A glutamate stands out from a helix on the target, a pseudomurein-binding protein from Methanosphaera. Around it lies a largely helical surface where hydrophobic side chains alternate with charged and polar ones. The binder is a nanobody, numbered sequentially along its chain and not by an antibody scheme. All structures and outcomes here come from computational prediction of the interface, not from measurement.

Target sequence: MKIKKRIKAKLTKNEYRSIVDKVIQYNQRHGKLPTYITFEDEKIYKNEYMEAIEYANKFILENGRNPEKVVIYEKKHNH

Starting nanobody: QVKLEESGGGLVQAGRSLRLSCAASEHIFLIYLMGWFRQAPGKERESVAVISFSGSSTSYADSVKGRFTISRDNAKKTLYLQMNSLKPEDTAVYYCAAVSPFSGTPVSWGQGTQVTVSS

Predicted complex (target, then binder):
């Protein structure tokens, strides 16, 4: 049986940077990672943006450059 | 900025091992690429090893492949470098660094820990 992931957003390189900047800014102000951040009226929850960051980090290590696109997959949220 | 503090450096004979640790002060540690860099006297600082958030992806300088192992414990916000089969050429100040998840370049550094390998 194959688990299908729903796509919540497809981010350009600049949109991905904006997402990461929001996470960093929140942490600098509050001393913790945000439960979610907002992008184009969507809430992107911590487990969602953390997965995207891991993808991008892996891409950078493998390719020596930022990915041109980063996909946010919808995940279950209990907060 | 992430505050980083290295430890574990010292004087060691060639062929022996050392383990470096780097403690991070903030949860933002969890989203950064983390790495070890080193600077020998009169040389530019160079990348030694870099590791992804999950630990599933690593990158090593050719000069340390097979001898050094980078790892991280995200629950403890700690980065490690296991250095085996040390050579005099490994003598340097070793720095822990947080690497931008966007630019791929270091944005925060620790104070450094000296590693000296005697022949």
């Amino acid at each position: 049986m194959k688990i299908k992931k729903r796509i919540k957003a497809k981010l350009t390189k600049n949109e991905y940077r904006s997402i990461v900047d929001k996470v960093i800014q929140y942490n600098q102000r509050h001393g913790k990672l945000p439960t979610y951040i907002t992008f184009e009226d969507e809430k992107i929850y911590k487990n969602e943006y953390m997965e995207a960051i891991e993808y991008a980090n892996k891409f950078i290590l493998e390719n020596g450059r930022n990915p041109e696109k980063v996909v946010i997959y919808e995940k279950k949220h209990n907060h | 900025q992430v505050k980083l503090e290295e430890s574990g450096g010292g004087l060691v004979q060639a062929g022996r091992s050392l383990r470096l640790s780097c403690a991070a002060s903030e949860h933002i540690f969890l989203i950064y690429l983390m790495g070890w860099f080193r600077q020998a006297p009169g040389k530019e600082r160079e990348s030694v090893a870099v590791i992804s958030f999950s630990g599933s992806s690593t990158s090593y300088a050719d000069s340390v492949k097979g001898r050094f192992t980078i790892s991280r414990d995200n629950a403890k916000k700690t980065l490690y470098l296991q250095m085996n089969s040390l050579k005099p050429e490994d003598t340097a100040v070793y720095y822990c660094a947080a690497v931008s998840p966007f630019s791929g370049t270091p944005v925060s550094w620790g104070q450094g820990t000296q590693v000296t390998v005697s022949s």

At the start, the nanobody's CDR2 serines hydrogen-bond to that glutamate, Glu54. CDR1 covers hydrophobic target residues such as Ile24, Ile53 and Leu61, while CDR3 reaches the target's Arg17 and Asn66. Every replacement is made in the nanobody and judged against the parent sequence, the best design so far.

In the design with glycine in place of Leu33 and leucine in place of Ile51, the predicted bond with the target is weaker than in the parent. Leu33, in CDR1, rests on the target's Asn57, Ile60 and Leu61, whereas Ile51, in CDR2, only grazes Leu61. The variant cannot be placed reliably. Glycine probably leaves that patch uncovered, though the replacements are not tested separately.

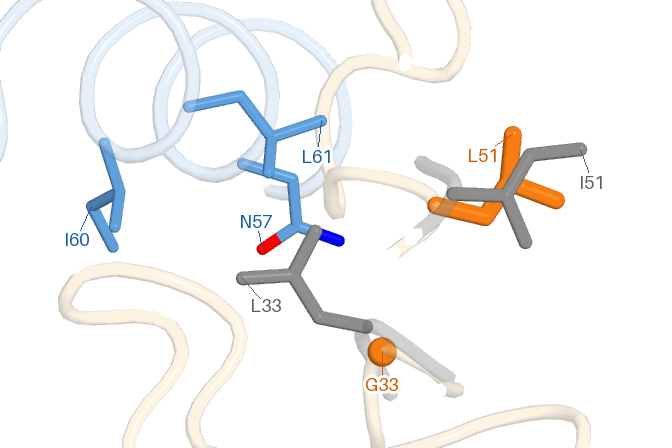
Gly33 and Leu51 laid onto the parent's pose near target Asn57, Ile60 and Leu61, with old side chains gray, new ones orange and target residues blue. In every panel, a dashed line is a polar contact in that particular model; only those that persist from model to model count as bonds in the text.

With leucine in place of Thr58 and glycine in place of Ser59, modelled binding is weaker than for the parent. Both original CDR2 residues merely brush the target's Leu61, and the new pose is uncertain, so the contacts offer little explanation.

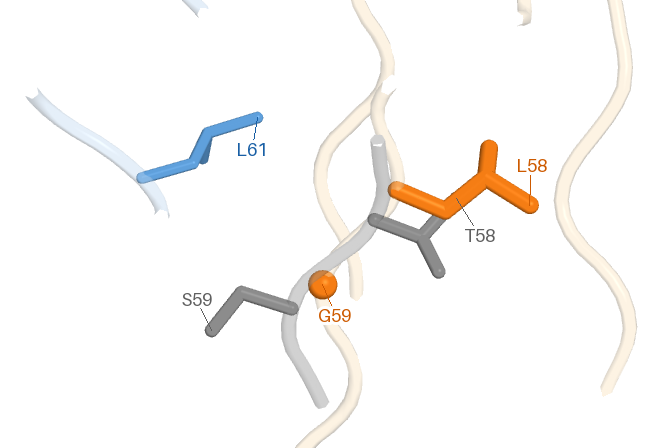
Leucine in place of Thr58 and glycine in place of Ser59, near target Leu61.

It would seem that serine in place of Leu30, with leucine in place of Ile31, leaves predicted affinity lower. In the parent, both CDR1 residues lie against the target's Leu33, and Ile31 also meets its Met50 and Ile53. No dependable pose emerges, perhaps because this hydrophobic contact is both reduced and reshaped.

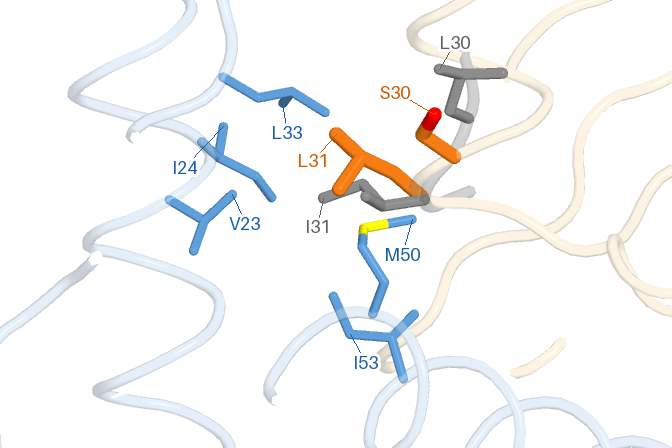
Serine in place of Leu30 and leucine in place of Ile31, near target Leu33, Met50 and Ile53.

In the design with isoleucine in place of Leu33 and serine in place of Phe102, the computed bond is about as strong as in the parent. Isoleucine keeps leucine's partners. In CDR3, serine gives up the ring's packing on the target's Lys13, Arg17 and Asn66, but touches Val20 and hydrogen-bonds to Asp21. Polar bonding may offset the lost bulk. The parent is retained.

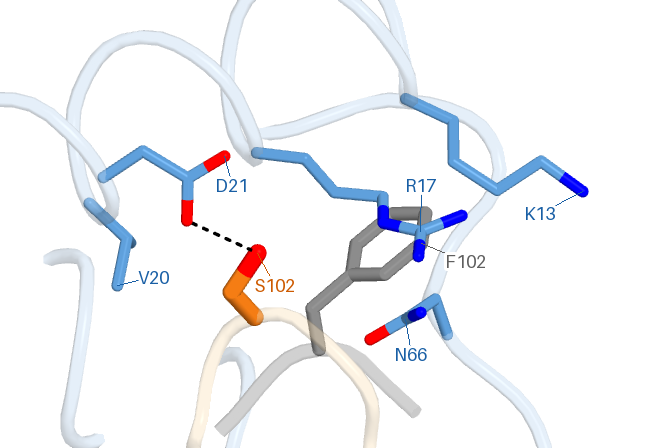
Serine in place of Phe102, with target Lys13, Arg17, Val20, Asp21 and Asn66.

With threonine in place of Ile51 and arginine in place of Ser52, predicted binding is far weaker. Ser52 hydrogen-bonds to the target's Glu54 in the parent, and the variant finds no convincing pose. Arginine complements the charge but may be too long for this space, and threonine could also unsettle the base of CDR2.

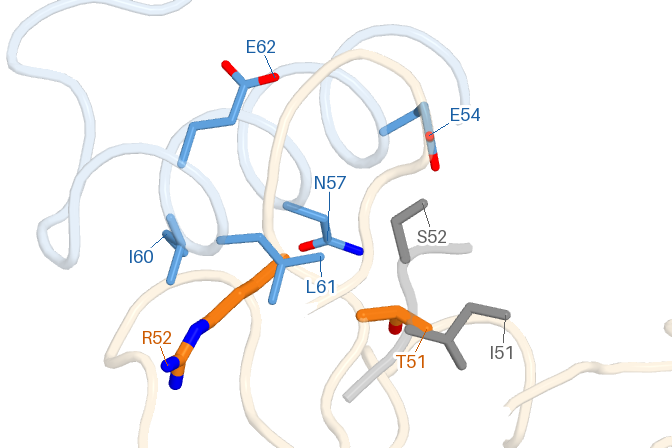
Arg52 and Thr51 laid onto the parent's pose near target Glu54, Asn57 and Leu61.

Aspartate in place of Ser57 appears to leave computed affinity lower. This CDR2 serine lies against the target's Lys58, which might seem to invite an acid. However, the target's Glu54 and Glu62 are also nearby, and repulsion is plausible, although the pose is too uncertain to show it.

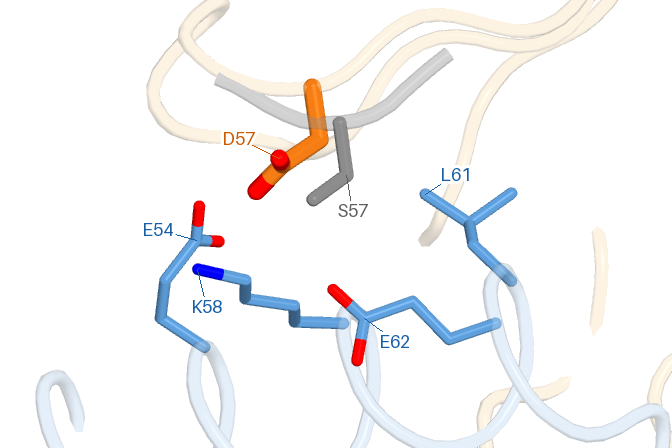
Aspartate in place of Ser57, near target Glu54, Lys58 and Glu62.

In the design with glutamate in place of Ser57, the modelled bond is much weaker than in the parent. Again no trustworthy arrangement succeeds the serine's contact with the target's Lys58. Since acids of both lengths fare poorly, negative charge is a likely cause, possibly compounded by size.

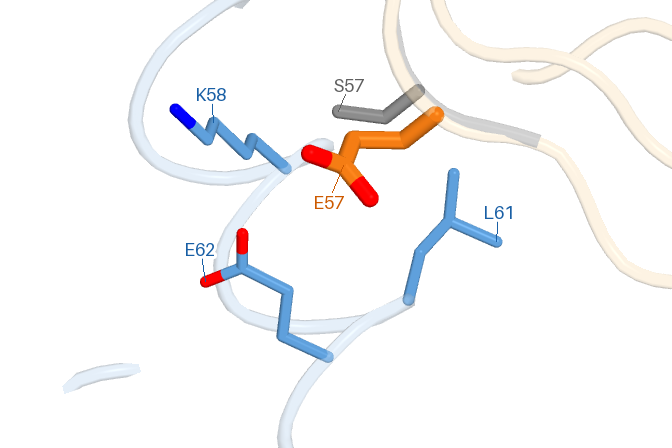
Glutamate in place of Ser57, near target Lys58, Leu61 and Glu62.

With tyrosine in place of Ser103, predicted binding is far stronger. The CDR3 serine scarcely reaches the target's Asn66, whereas tyrosine lies against Arg17 and Asp21 and hydrogen-bonds to the latter. The nanobody's Pro101 and Phe102 also gain packing, on the target's Ile53 and Val20 respectively. A broad ring with a polar tip evidently suits this charged surface, and the design becomes the parent sequence.

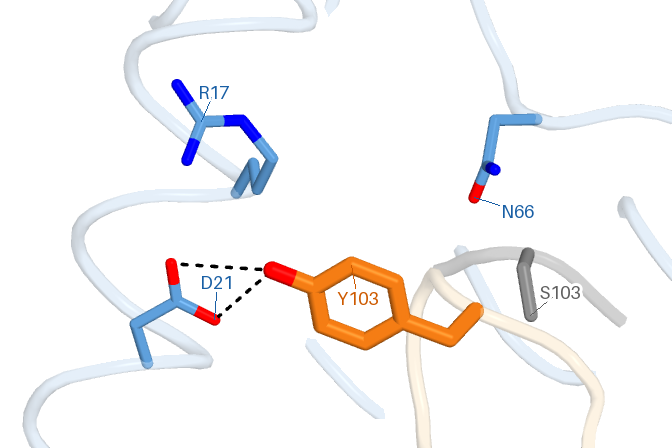
Tyrosine in place of Ser103, with target Arg17, Asp21 and Asn66.

It would seem that methionine in place of Leu33, with histidine in place of Phe102, leaves predicted affinity higher. Flexible methionine regains the target's Ile60, which leucine no longer touches in this parent, and keeps Asn57 and Leu61. Histidine leaves the target's Lys13 and Asn66 but preserves packing on Tyr16, Arg17 and Val20, adding a hydrogen bond to Asp21. Either could contribute, and both are carried forward, although CDR2 loses backbone bonds to the target's Glu54.

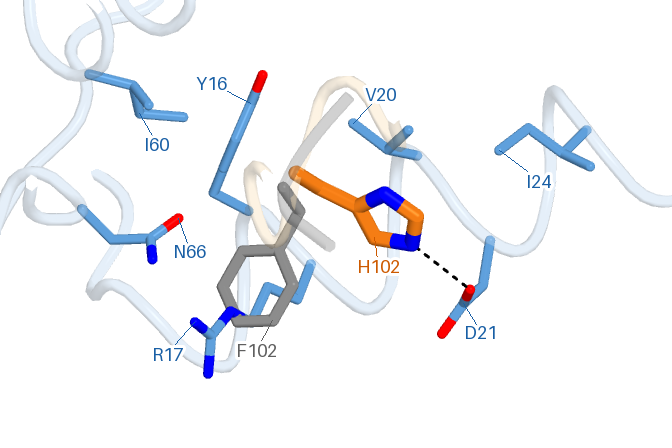
Histidine in place of Phe102, with target Tyr16, Arg17, Val20 and Asp21.

In the design with arginine in place of Ser56 and serine in place of Pro101, the computed bond is stronger than in the parent. Arg56, in CDR2, trades a hydrogen bond to the target's Glu54 for packing against it, and the nanobody's Ser57 now bonds to that glutamate. Ser101, in CDR3, loses proline's contact with the target's Ile24, keeps the backbone bond to Tyr16, and engages Asn57 through its side chain. The credit cannot be divided, and both replacements join the parent sequence.

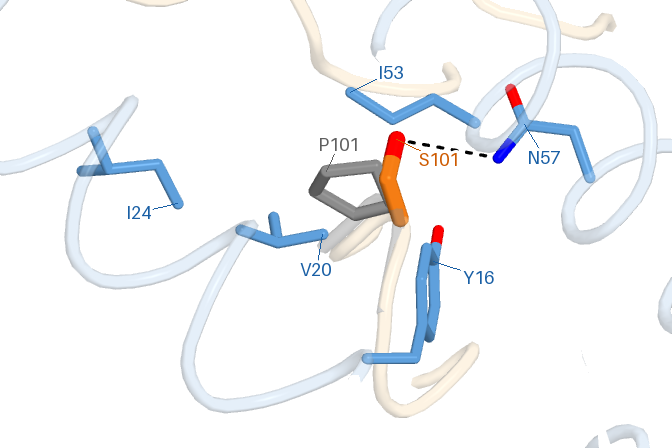
Serine in place of Pro101, with target Tyr16, Ile24 and Asn57.

With glutamate in place of Ser52 and serine in place of His102, modelled binding is far weaker. Glu52 puts a like charge beside the target's Glu54 where a hydrogen bond had been, and Ser102 loses the target's Tyr16 and Asp21. The nanobody's Arg56 gains a salt bridge to Glu54, which apparently cannot compensate.

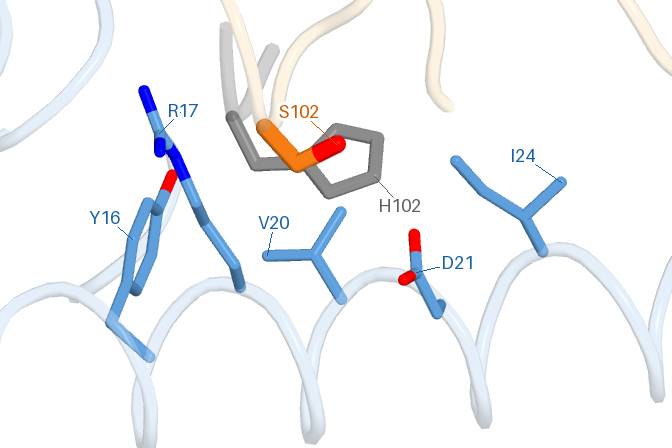
Serine in place of His102, with target Tyr16, Arg17, Val20 and Asp21.

Glutamine in place of His27, with glutamine in place of Tyr103, seems to leave predicted affinity much lower. In CDR1, histidine's packing on the target's Asn27 dwindles to a glancing touch. Gln103 likewise barely reaches the target's Arg17 and Asn66, where tyrosine provided packing and a backbone bond. Flat rings probably cover these spots better than flexible amides.

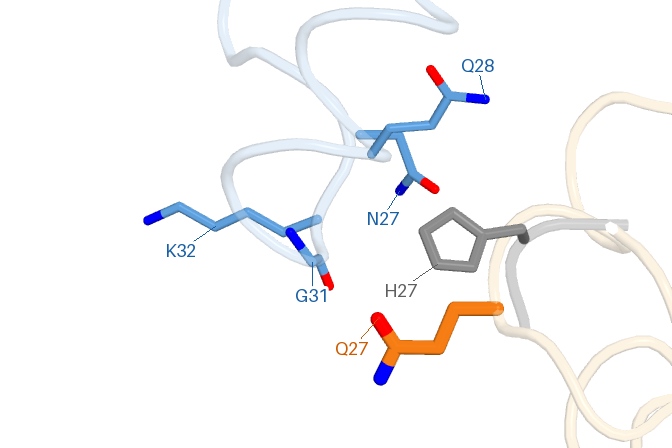
Glutamine in place of His27, with target Asn27 and Gly31.

In the design with phenylalanine in place of His102, the predicted bond is weaker than in the parent. The restored ring packs on the target's Lys13, Tyr16, Arg17 and Asn66, but loses Val20 and cannot hydrogen-bond to Asp21. The neighboring Tyr103 also shifts from packing on the target's Arg17 to hydrogen-bonding with it. This single replacement isolates histidine's advantage, which plausibly comes from combining a ring with polar nitrogens.

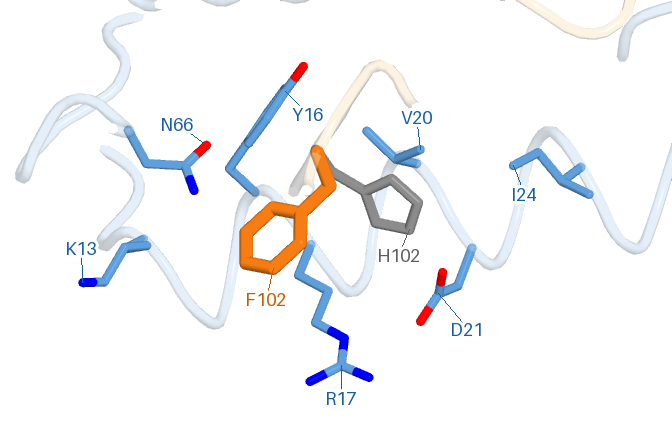
Phenylalanine in place of His102, with target Lys13, Tyr16, Arg17, Asp21 and Asn66.

With lysine in place of Ser59 and valine in place of Gly104, computed binding is weaker. Lysine keeps serine's contact with the target's Leu61, and valine adds packing on Ile60 and Arg65. Yet the nanobody's Ser101 and Tyr103 lose their hydrogen bonds to the target's Asn57 and Asn66, respectively. A branched residue at the glycine position may distort CDR3, though lysine's share is unknown.

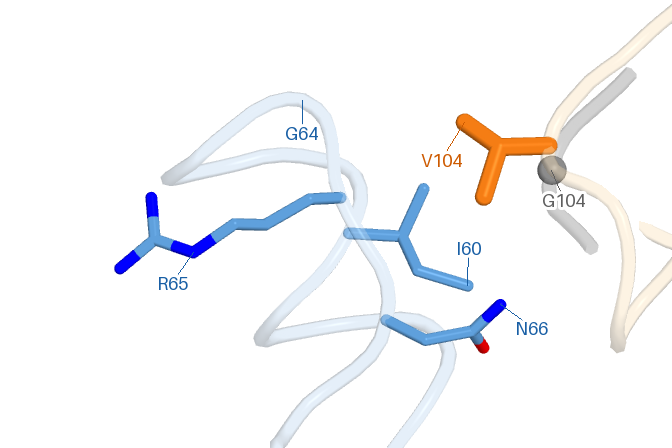
Valine in place of Gly104, with target Ile60, Arg65 and Asn66.

It would seem that valine in place of Thr58, with threonine in place of Ser59, leaves predicted affinity about where it was. Position 58 still skims the target's Leu61 and position 59 still rests on it. These conservative replacements preserve the contacts, and the parent stays.

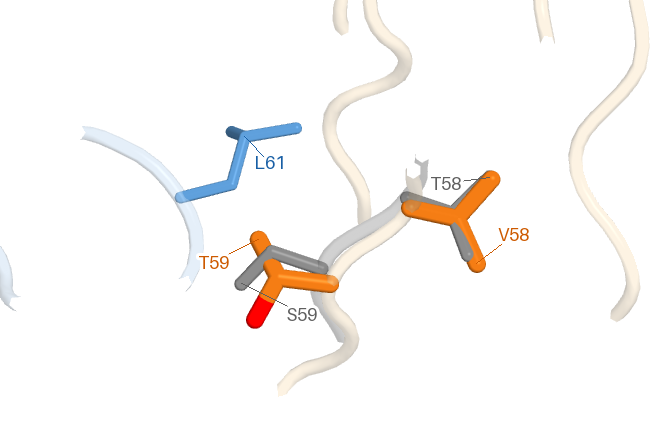
Valine in place of Thr58 and threonine in place of Ser59, beside target Leu61.

In the design with glutamine in place of Met33 and threonine in place of His102, the modelled bond is far weaker than in the parent. Glutamine retains the target's Asn57 but loses Ile60 and Leu61, as might be expected of a polar side chain facing hydrophobic ones. Threonine keeps the target's Arg17 and Val20 but loses Tyr16 and Asp21. Both losses probably matter.

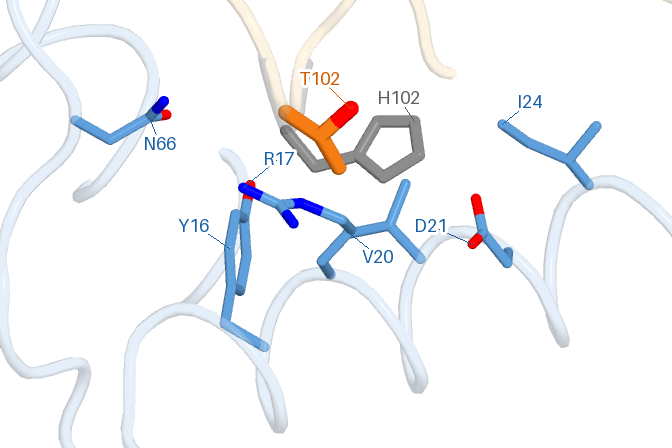
Threonine in place of His102, with target Tyr16, Arg17, Val20 and Asp21.

The best design overall carries Met33, Arg56, Ser101, His102 and Tyr103. Its interface is modelled with confidence, and it is predicted to bind far better than the starting nanobody.

Final nanobody: QVKLEESGGGLVQAGRSLRLSCAASEHIFLIYMMGWFRQAPGKERESVAVISFSGRSTSYADSVKGRFTISRDNAKKTLYLQMNSLKPEDTAVYYCAAVSSHYGTPVSWGQGTQVTVSS

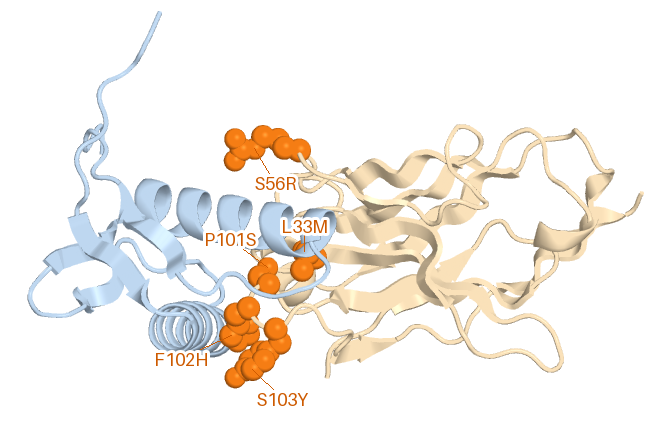
The final complex, with the target pale blue, the nanobody pale orange and side chains that differ from the start as orange spheres.

For this target, the predictions favor polar rings in CDR3: histidine at 102, against the target's Tyr16, Arg17, Val20 and Asp21, and tyrosine at 103, over Arg17. In CDR1 they favor hydrophobic side chains at 30 and 31, covering the target's Leu33 and its surroundings, and at 33, covering Ile60 and Leu61. Around the target's Glu54 they favor small hydroxyl-bearing residues at 52 and 57, with arginine at 56 helpful when paired with serine at 101.

The predictions argue against acids at nanobody position 57 and, on the less direct evidence of paired replacements, against long charged residues at 52, glycine or glutamine at 33, glutamine at 27 and 103, and valine at 104.